# Designing a minibinder for nitrogen regulatory protein P-II

The binder covers a surface of nitrogen regulatory protein P-II from Hyphomicrobiales where an exposed strand edge runs beside a helix, with nonpolar side chains between them. The 83-residue minibinder meets it mainly with its second helix and second strand.

Target sequence: MKLVVGIIKPFRLNAVHNALHSLGVPGVTVYEAKGHGHQKGHSDIYGSVEYVAEFIPKLRIEVVVPDDMAPFAVQAIMGGARTGQSGDGKIYVQSLDEFIKIRTGEIGRAAL

Starting binder: SEPAERTMRLLRDRIALLERVAAESKDAARRSYAAASIENSKAILEVLEDNPGKIDGEAEVTPVPVGDGPPLPALAVTLTPLN

In silico complex, binder last:
């Protein structure tokens, strides 16, 4: 089982969700993530006004898939989230040693 | 569905709260946090509104300390296909 994580621009969430839904993934969890943008590194006028730009909205999307589905989930997130502009985000994939459905005790693929 | 409708109401109420924080807070960090959180909440709300009867949403809200003032809500939403 793989955990596939995408950090994306919020306005791309609908496109990513639709692409993942088309793959038949069982569900996605969406967390708020707030990137500290490059504006801090480019701000030449640090004063009382420029601190407003420190929180850049991002969403963290998590989906658990079988190993064979991970490349398709990565492509779905990439295709949905990509604008070609700065801040499109990142994807990372982690192997899961165990995946367990709490309600039923089902393990691995059956826990989906 | 009831979970999706409840989550949409929670998101709308959250947006309204955060819009007041963005408009009224004297703390720049709180205004910036609120603005980012509004954008995030609207994105999630759009998915639920565009998929009536197709998905459920379940929300968790956790208080997070931000600047000078009461904690602000941090959000996680699980989106699940309806079978």
């Amino acid at each position: 089982m793989k955990l596939v994580v995408g950090i994306i621009k919020p306005f791309r969430l609908n496109a990513v969700h639709n692409a993942l839904h088309s793959l038949g993934v069982p569900g996605v969890t969406v967390y708020e993530a707030k990137g500290h943008g490059h504006q801090k590194g480019h701000s030449d006028i640090y004063g009382s006004v420029e601190y407003v730009a420190e929180f850049i909205p991002k969403l963290r999307i998590e989906v658990v898939v079988p190993d064979d589905m991970a490349p398709f989930a990565v492509q779905a997130i990439m295709g949905g989230a990509r604008t070609g502009q700065s801040g499109d985000g990142k994807i990372y994939v982690q192997s899961l040693d165990e995946f367990i459905k709490i309600r039923t005790g089902e393990i691995g693929r059956a826990a989906l | 569905s009831e979970p999706a409708e409840r989550t949409m109401r929670l998101l709308r109420d959250r947006i309204a709260l955060l819009e007041r924080v963005a408009a009224e807070s004297k703390d720049a960090a709180r205004r910036s946090y609120a603005a980012a959180s509004i954008e995030n909440s609207k994105a999630i709300l759009e998915v639920l509104e565009d998929n009536p009867g197709k998905i459920d949403g379940e929300a968790e809200v956790t208080p997070v300390p931000v600047g000078d003032g009461p904690p602000l809500p941090a959000l996680a939403v699980t989106l699940t296909p309806l079978n």

All structures, and the effect of every replacement, are computed rather than measured. Each candidate modifies the baseline, the best design so far. Residues belong to the binder unless marked as the target's.

## Candidate 1

Problem: On the second strand, Leu75 pairs backbones with target Glu32, and Thr78 hydrogen-bonds to target Thr29. Judge Leu75Tyr with Thr78Trp: does predicted binding drop?

Solution: Yes, it drops. Tyr75 keeps the pairing, but Trp78 only rests against target Thr29, and Arg14 loses its salt bridge to target Glu32. The lost polar contacts may explain the cost.

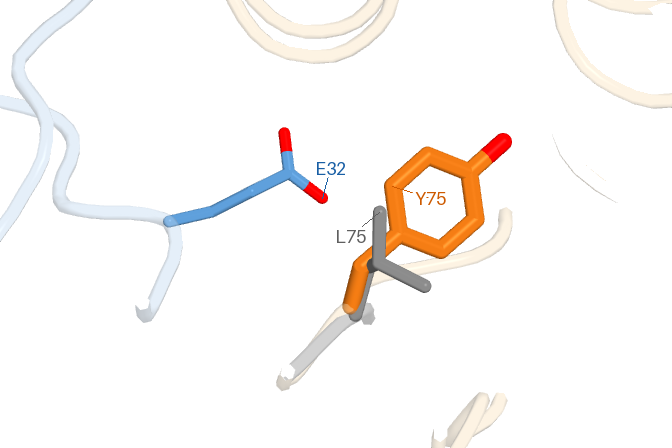
Leu75Tyr beside target Glu32, with the old side chain gray, the new one orange and target residues blue. The close-ups each come from a single predicted structure, whose polar contacts are dashed; the text goes by what most predictions agree on, which may be fewer bonds.

## Candidate 2

Problem: Ser37, on the second helix, hydrogen-bonds to target Glu32 and Lys34. With Ser37Ala, is modelled binding tightened or loosened?

Solution: Tightened, by the look of it, and this becomes the baseline. Ala37 only grazes target Glu32. Alanine's preference for helices may outweigh the lost hydrogen bonds.

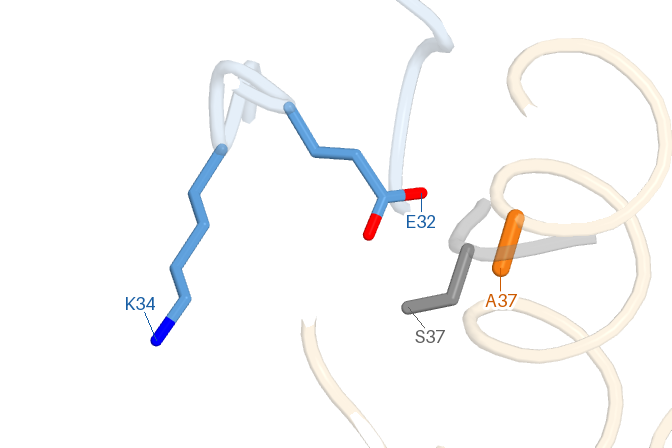
Ser37Ala with target Glu32 and Lys34.

## Candidate 3

Problem: Ala76, on the second strand, lies against target Tyr31. Any predicted binding penalty from Ala76Arg?

Solution: Yes, a penalty. Arg76 also reaches target Thr29, but Leu79 leaves target His17. The long side chain may shift the strand.

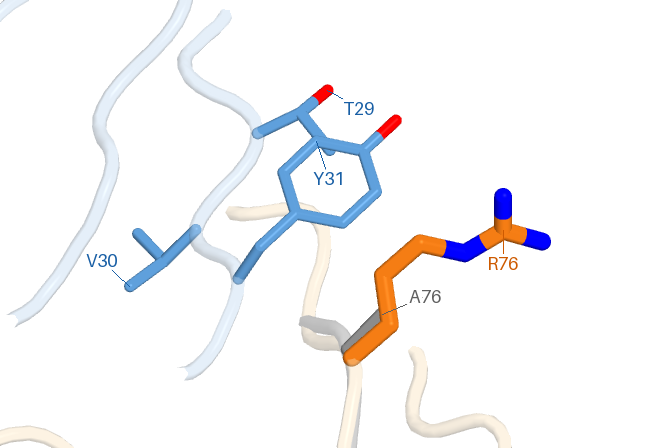
Ala76Arg with target Thr29, Val30 and Tyr31.

## Candidate 4

Problem: Helical Glu39 touches target Pro10 and Pro57, while Leu79 touches target His17 and pairs with target Val28. Judge Glu39Gln with Leu79Val: does computed binding drop?

Solution: Yes, it falls. The pairing survives, but Gln39 loses target Pro10 and the shorter Val79 loses target His17. Reduced packing at either site could be responsible.

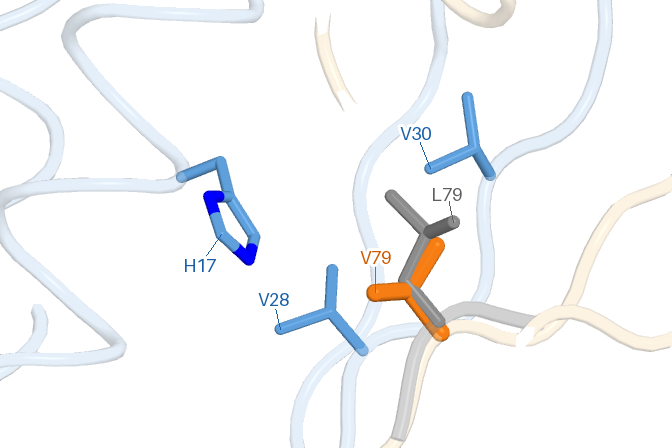
Leu79Val with target His17, Val28 and Val30.

## Candidate 5

Problem: Pro81, late in the second strand, sits against target His21 and Pro26. Does Pro81Ser tighten or loosen predicted binding?

Solution: It appears to loosen it. Ser81 hydrogen-bonds to target His21 and the backbone of target Pro26, while Leu79 loses target His17. Proline's rigid ring may be worth more than bonds that compete with water.

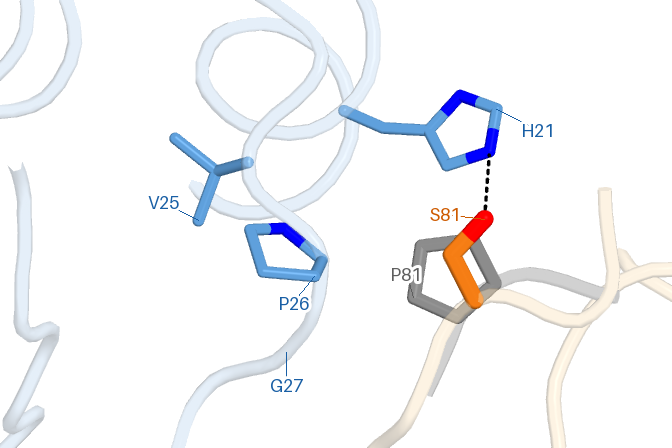
Pro81Ser with target His21 and Pro26.

## Candidate 6

Problem: Val47, on the second helix, nestles against target Leu13, Asn14 and His17. Any modelled binding penalty from Val47Met?

Solution: Yes, a large one. Met47 loses target Asn14, and packing rearranges elsewhere, with Ala43 leaving target Leu13. The longer side chain probably disturbs the fit between helices.

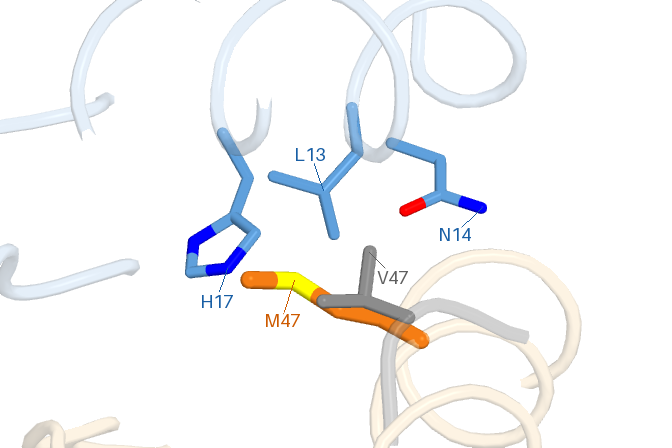
Val47Met with target Leu13, Asn14 and His17.

## Candidate 7

Problem: Helical Ser32 hydrogen-bonds to the backbone of target Phe55, and Leu75 lies against target Glu32. Judge Ser32Lys with Leu75Asn: does predicted binding drop?

Solution: Yes, sharply. Lys32 loses the hydrogen bond, Asn75 keeps its backbone bonds but not its packing, and Asn40 stops bonding to target Glu32. Either replacement could be the cause.

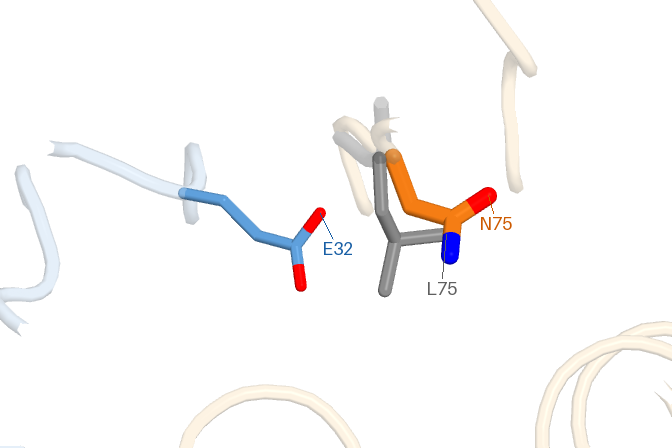
Leu75Asn with target Glu32.

## Candidate 8

Problem: On the second helix, Ala36 contacts target Phe55 and Pro57, and Ala37 grazes target Glu32. With Ala36Ser and Ala37Glu, is computed binding tightened or loosened?

Solution: Greatly loosened, it seems. Ser36 loses target Phe55, and Glu37 presses against target Glu32, which parts from Asn40. Repulsion between the negative charges is plausible, though serine may contribute.

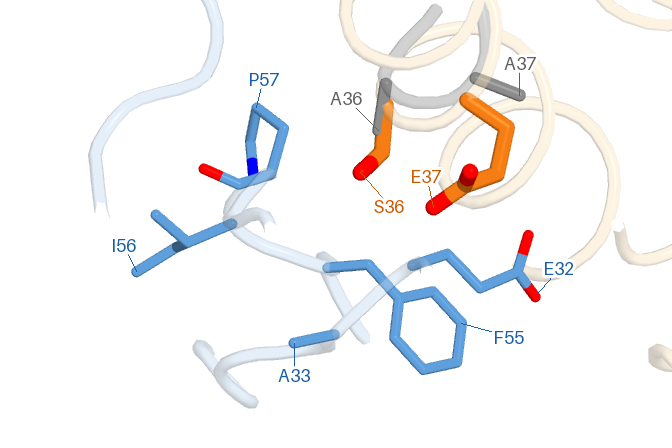
Ala36Ser and Ala37Glu with target Glu32, Phe55 and Pro57.

## Candidate 9

Problem: Val61, on the first strand, has no lasting target contact, and Ala74, on the second, brushes target Glu32. Any predicted binding penalty from Val61Leu with Ala74Thr?

Solution: None; it's a bonus, and both join the baseline. Thr74 hydrogen-bonds to target Glu32, while Leu61 stays off the interface. The hydroxyl may help, as may altered packing within the binder.

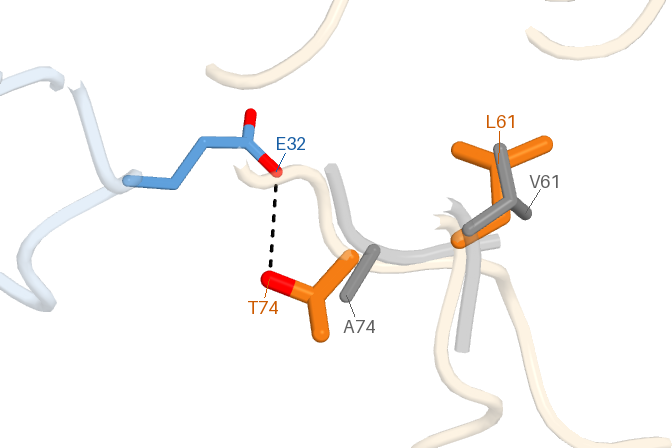
Ala74Thr and Val61Leu with target Glu32.

## Candidate 10

Problem: On the second helix, Ala29 skims target Ala53 and Phe55, while Asn40 hydrogen-bonds to target Glu32 and touches target Leu59. Judge Ala29Tyr with Asn40Ile: does modelled binding drop?

Solution: Yes, steeply. Both new side chains add packing, but isoleucine cannot keep the hydrogen bond. Covering a charge without a polar partner may be costly, as may tyrosine's bulk.

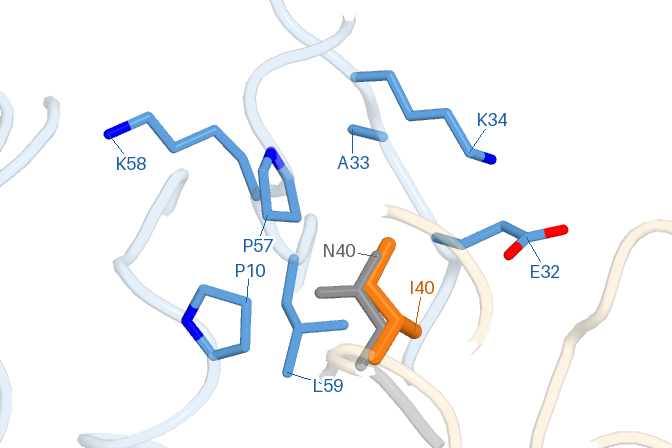
Asn40Ile with target Glu32, Lys34, Pro57 and Leu59.

## Candidate 11

Problem: Late in the second helix, Glu46 grazes target Asn14 and Asp50 hydrogen-bonds to it. With Glu46Gln and Asp50Asn, is predicted binding tightened or loosened?

Solution: Seemingly neither, so the baseline stays. Both amides only brush target Asn14, suggesting that the hydrogen bond adds little.

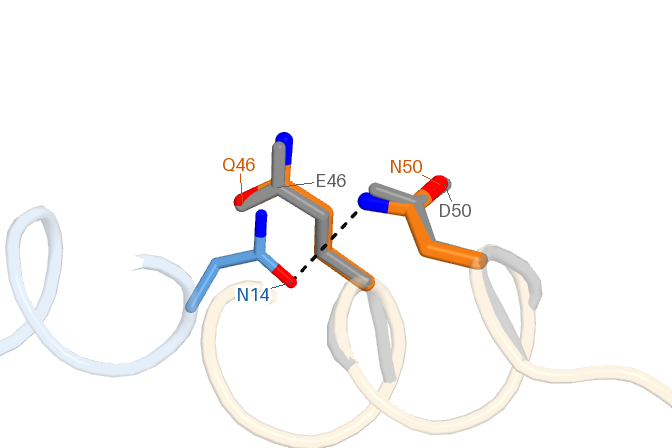
Asp50Asn and Glu46Gln with target Asn14.

## Candidate 12

Problem: Helical Tyr33 rests on target Phe55. Any computed binding penalty from Tyr33Trp?

Solution: None, and no bonus either, so tyrosine stays. Trp33 adds contact with target Lys34, while Val66 loses target Phe55. These changes may cancel.

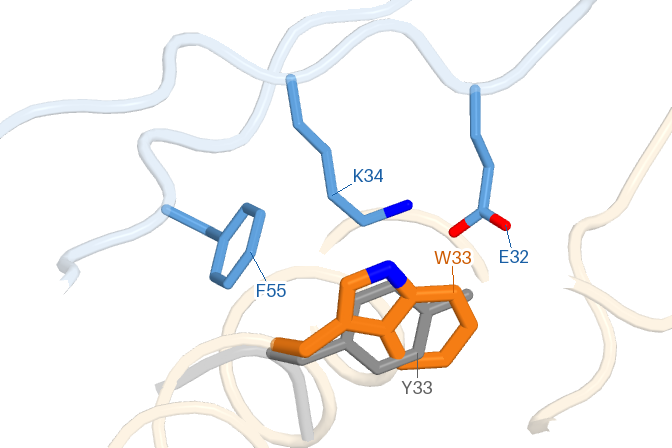
Tyr33Trp with target Glu32, Lys34 and Phe55.

## Candidate 13

Problem: Leu17, on the first helix, has no consistent target contact, and Pro73, on the second strand, skims target Glu32. Judge Leu17Ala with Pro73Gln: does predicted binding drop?

Solution: No, it climbs, and both enter the baseline. Neither gains a contact. Ile44 regains target Leu59 and Thr74 loses its bond to target Glu32, so the contacts offer no clear explanation.

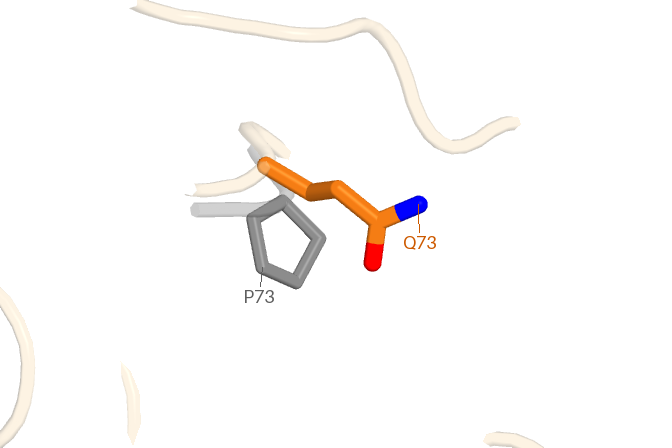
Pro73Gln, with no target residue near enough to draw.

## Candidate 14

Problem: Glu46 now lies against target Asn14. With Glu46Asp, is modelled binding tightened or loosened?

Solution: Apparently neither, and the baseline stands. The shorter Asp46 hardly reaches target Asn14, suggesting that this contact is dispensable.

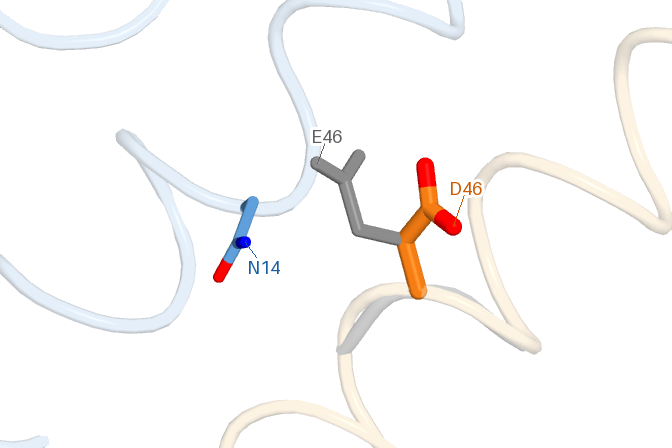
Glu46Asp with target Asn14.

## Candidate 15

Problem: On the second helix, Ala29 brushes target Phe55, and Ala43 fits against target Pro10 and Leu13. Any predicted binding penalty from Ala29Glu with Ala43Ile?

Solution: Yes, a heavy one. Glu29 settles on target Phe55 and Ile43 adds target Phe11, but Ile44 loses target Leu13 and Val30. Ile43 may wedge the surfaces apart, although its effect is not isolated.

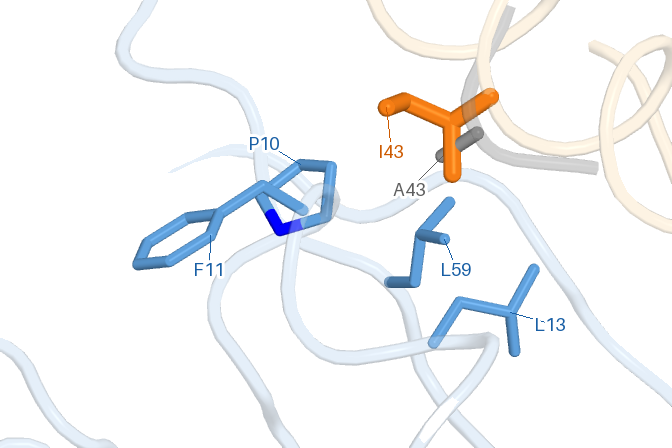
Ala43Ile with target Pro10, Phe11 and Leu13.

## Candidate 16

Problem: Asn40 hydrogen-bonds to target Glu32, and Leu79 pairs with and leans on target Val28. Judge Asn40Arg with Leu79Arg: does computed binding drop?

Solution: Yes, severely. The binder can no longer be placed reliably, so its contacts are unknown. Two long, charged side chains may be too much to accommodate.

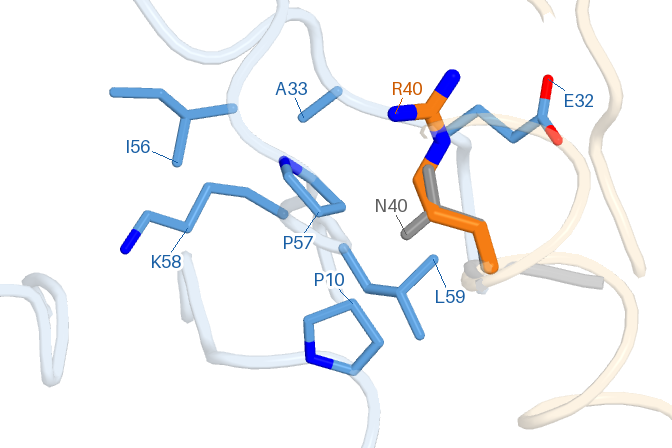
Asn40Arg with target Pro10, Glu32, Pro57 and Leu59.

## Candidate 17

Problem: Glu39 touches target Pro10 and Pro57, and Asp50 hydrogen-bonds to target Asn14. With Glu39Ala and Asp50Asn, is predicted binding tightened or loosened?

Solution: Neither, it seems, so the baseline holds. Ala39 keeps only target Pro57, and Asn50 loses the bond. Target Pro10 looks expendable for position 39, hinting that Leu79Val caused the cost in candidate 4.

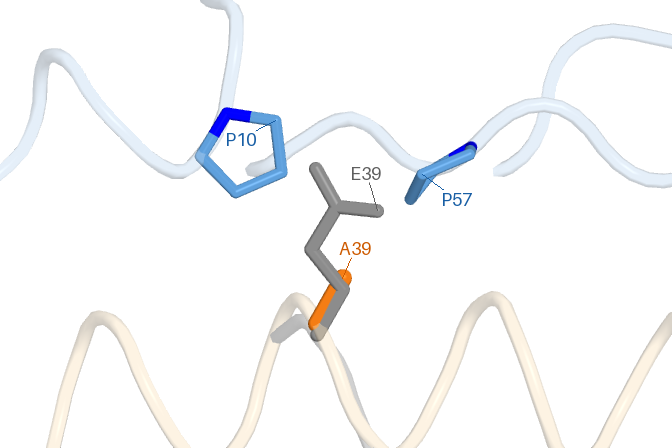
Glu39Ala with target Pro10 and Pro57.

## Candidate 18

Problem: Val47 meets target Leu13, Asn14 and His17, and Ala76 meets target Tyr31. Any modelled binding penalty from Val47Asn with Ala76Phe?

Solution: Yes, a large one. Asn47 hydrogen-bonds to target Asn14 and His17, and Phe76 adds target Thr29, but Ala43 loses target Leu13. Polarity at 47, bulk at 76 or both may spoil the fit.

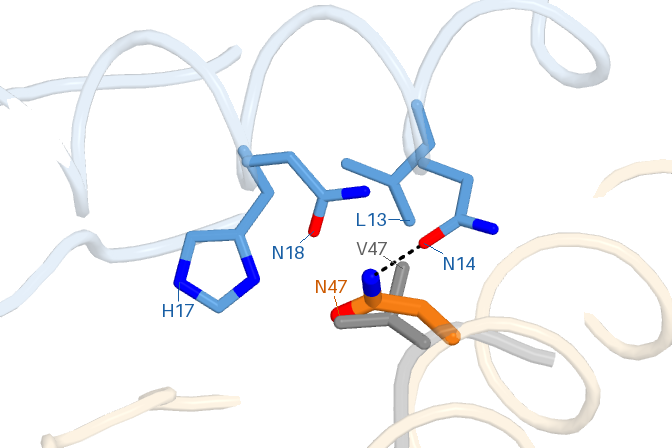
Val47Asn with target Leu13, Asn14 and His17.

## What the target wants from a binder

The best design is candidate 13, carrying Leu17Ala, Ser37Ala, Val61Leu, Pro73Gln and Ala74Thr. It is predicted to bind far better than the start, with a confidently modelled interface.

Final binder: SEPAERTMRLLRDRIAALERVAAESKDAARRSYAAAAIENSKAILEVLEDNPGKIDGEAELTPVPVGDGPPLQTLAVTLTPLN

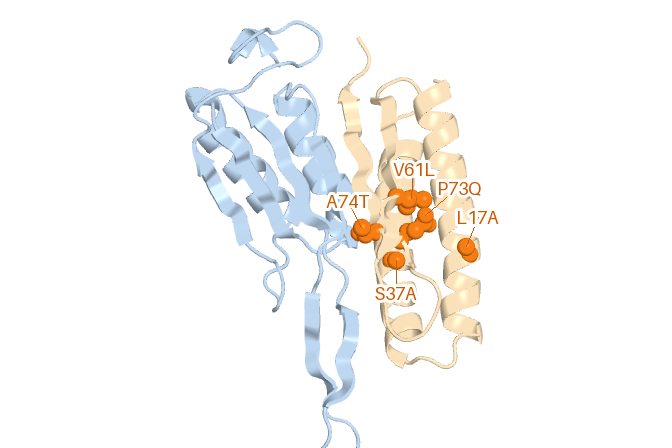
The final complex, with the target pale blue, the binder pale orange and the changed side chains as orange spheres.

The predictions favor a strand whose positions 75, 77 and 79 pair backbones with target Glu32, Val30 and Val28. Leucines at 75 and 79, a small alanine at 76 and a rigid proline at 81 appear to suit it.

On the helix, they favor compact nonpolar packing from Ala43, Ile44 and Val47 around target Leu13. Ser32, an aromatic residue at 33 and Ala36 meet target Phe55, and alanine is preferred to serine at 37. Target Glu32 takes polar partners in Asn40 and Arg14, while positions 39, 46 and 50 seem more forgiving.

The predictions argue against extra bulk at 43, 47 or 76, a negative charge at 37, and isoleucine or arginine at 40, though several of these lessons rest on paired replacements. Preserving the close fit appears to matter more than adding contacts.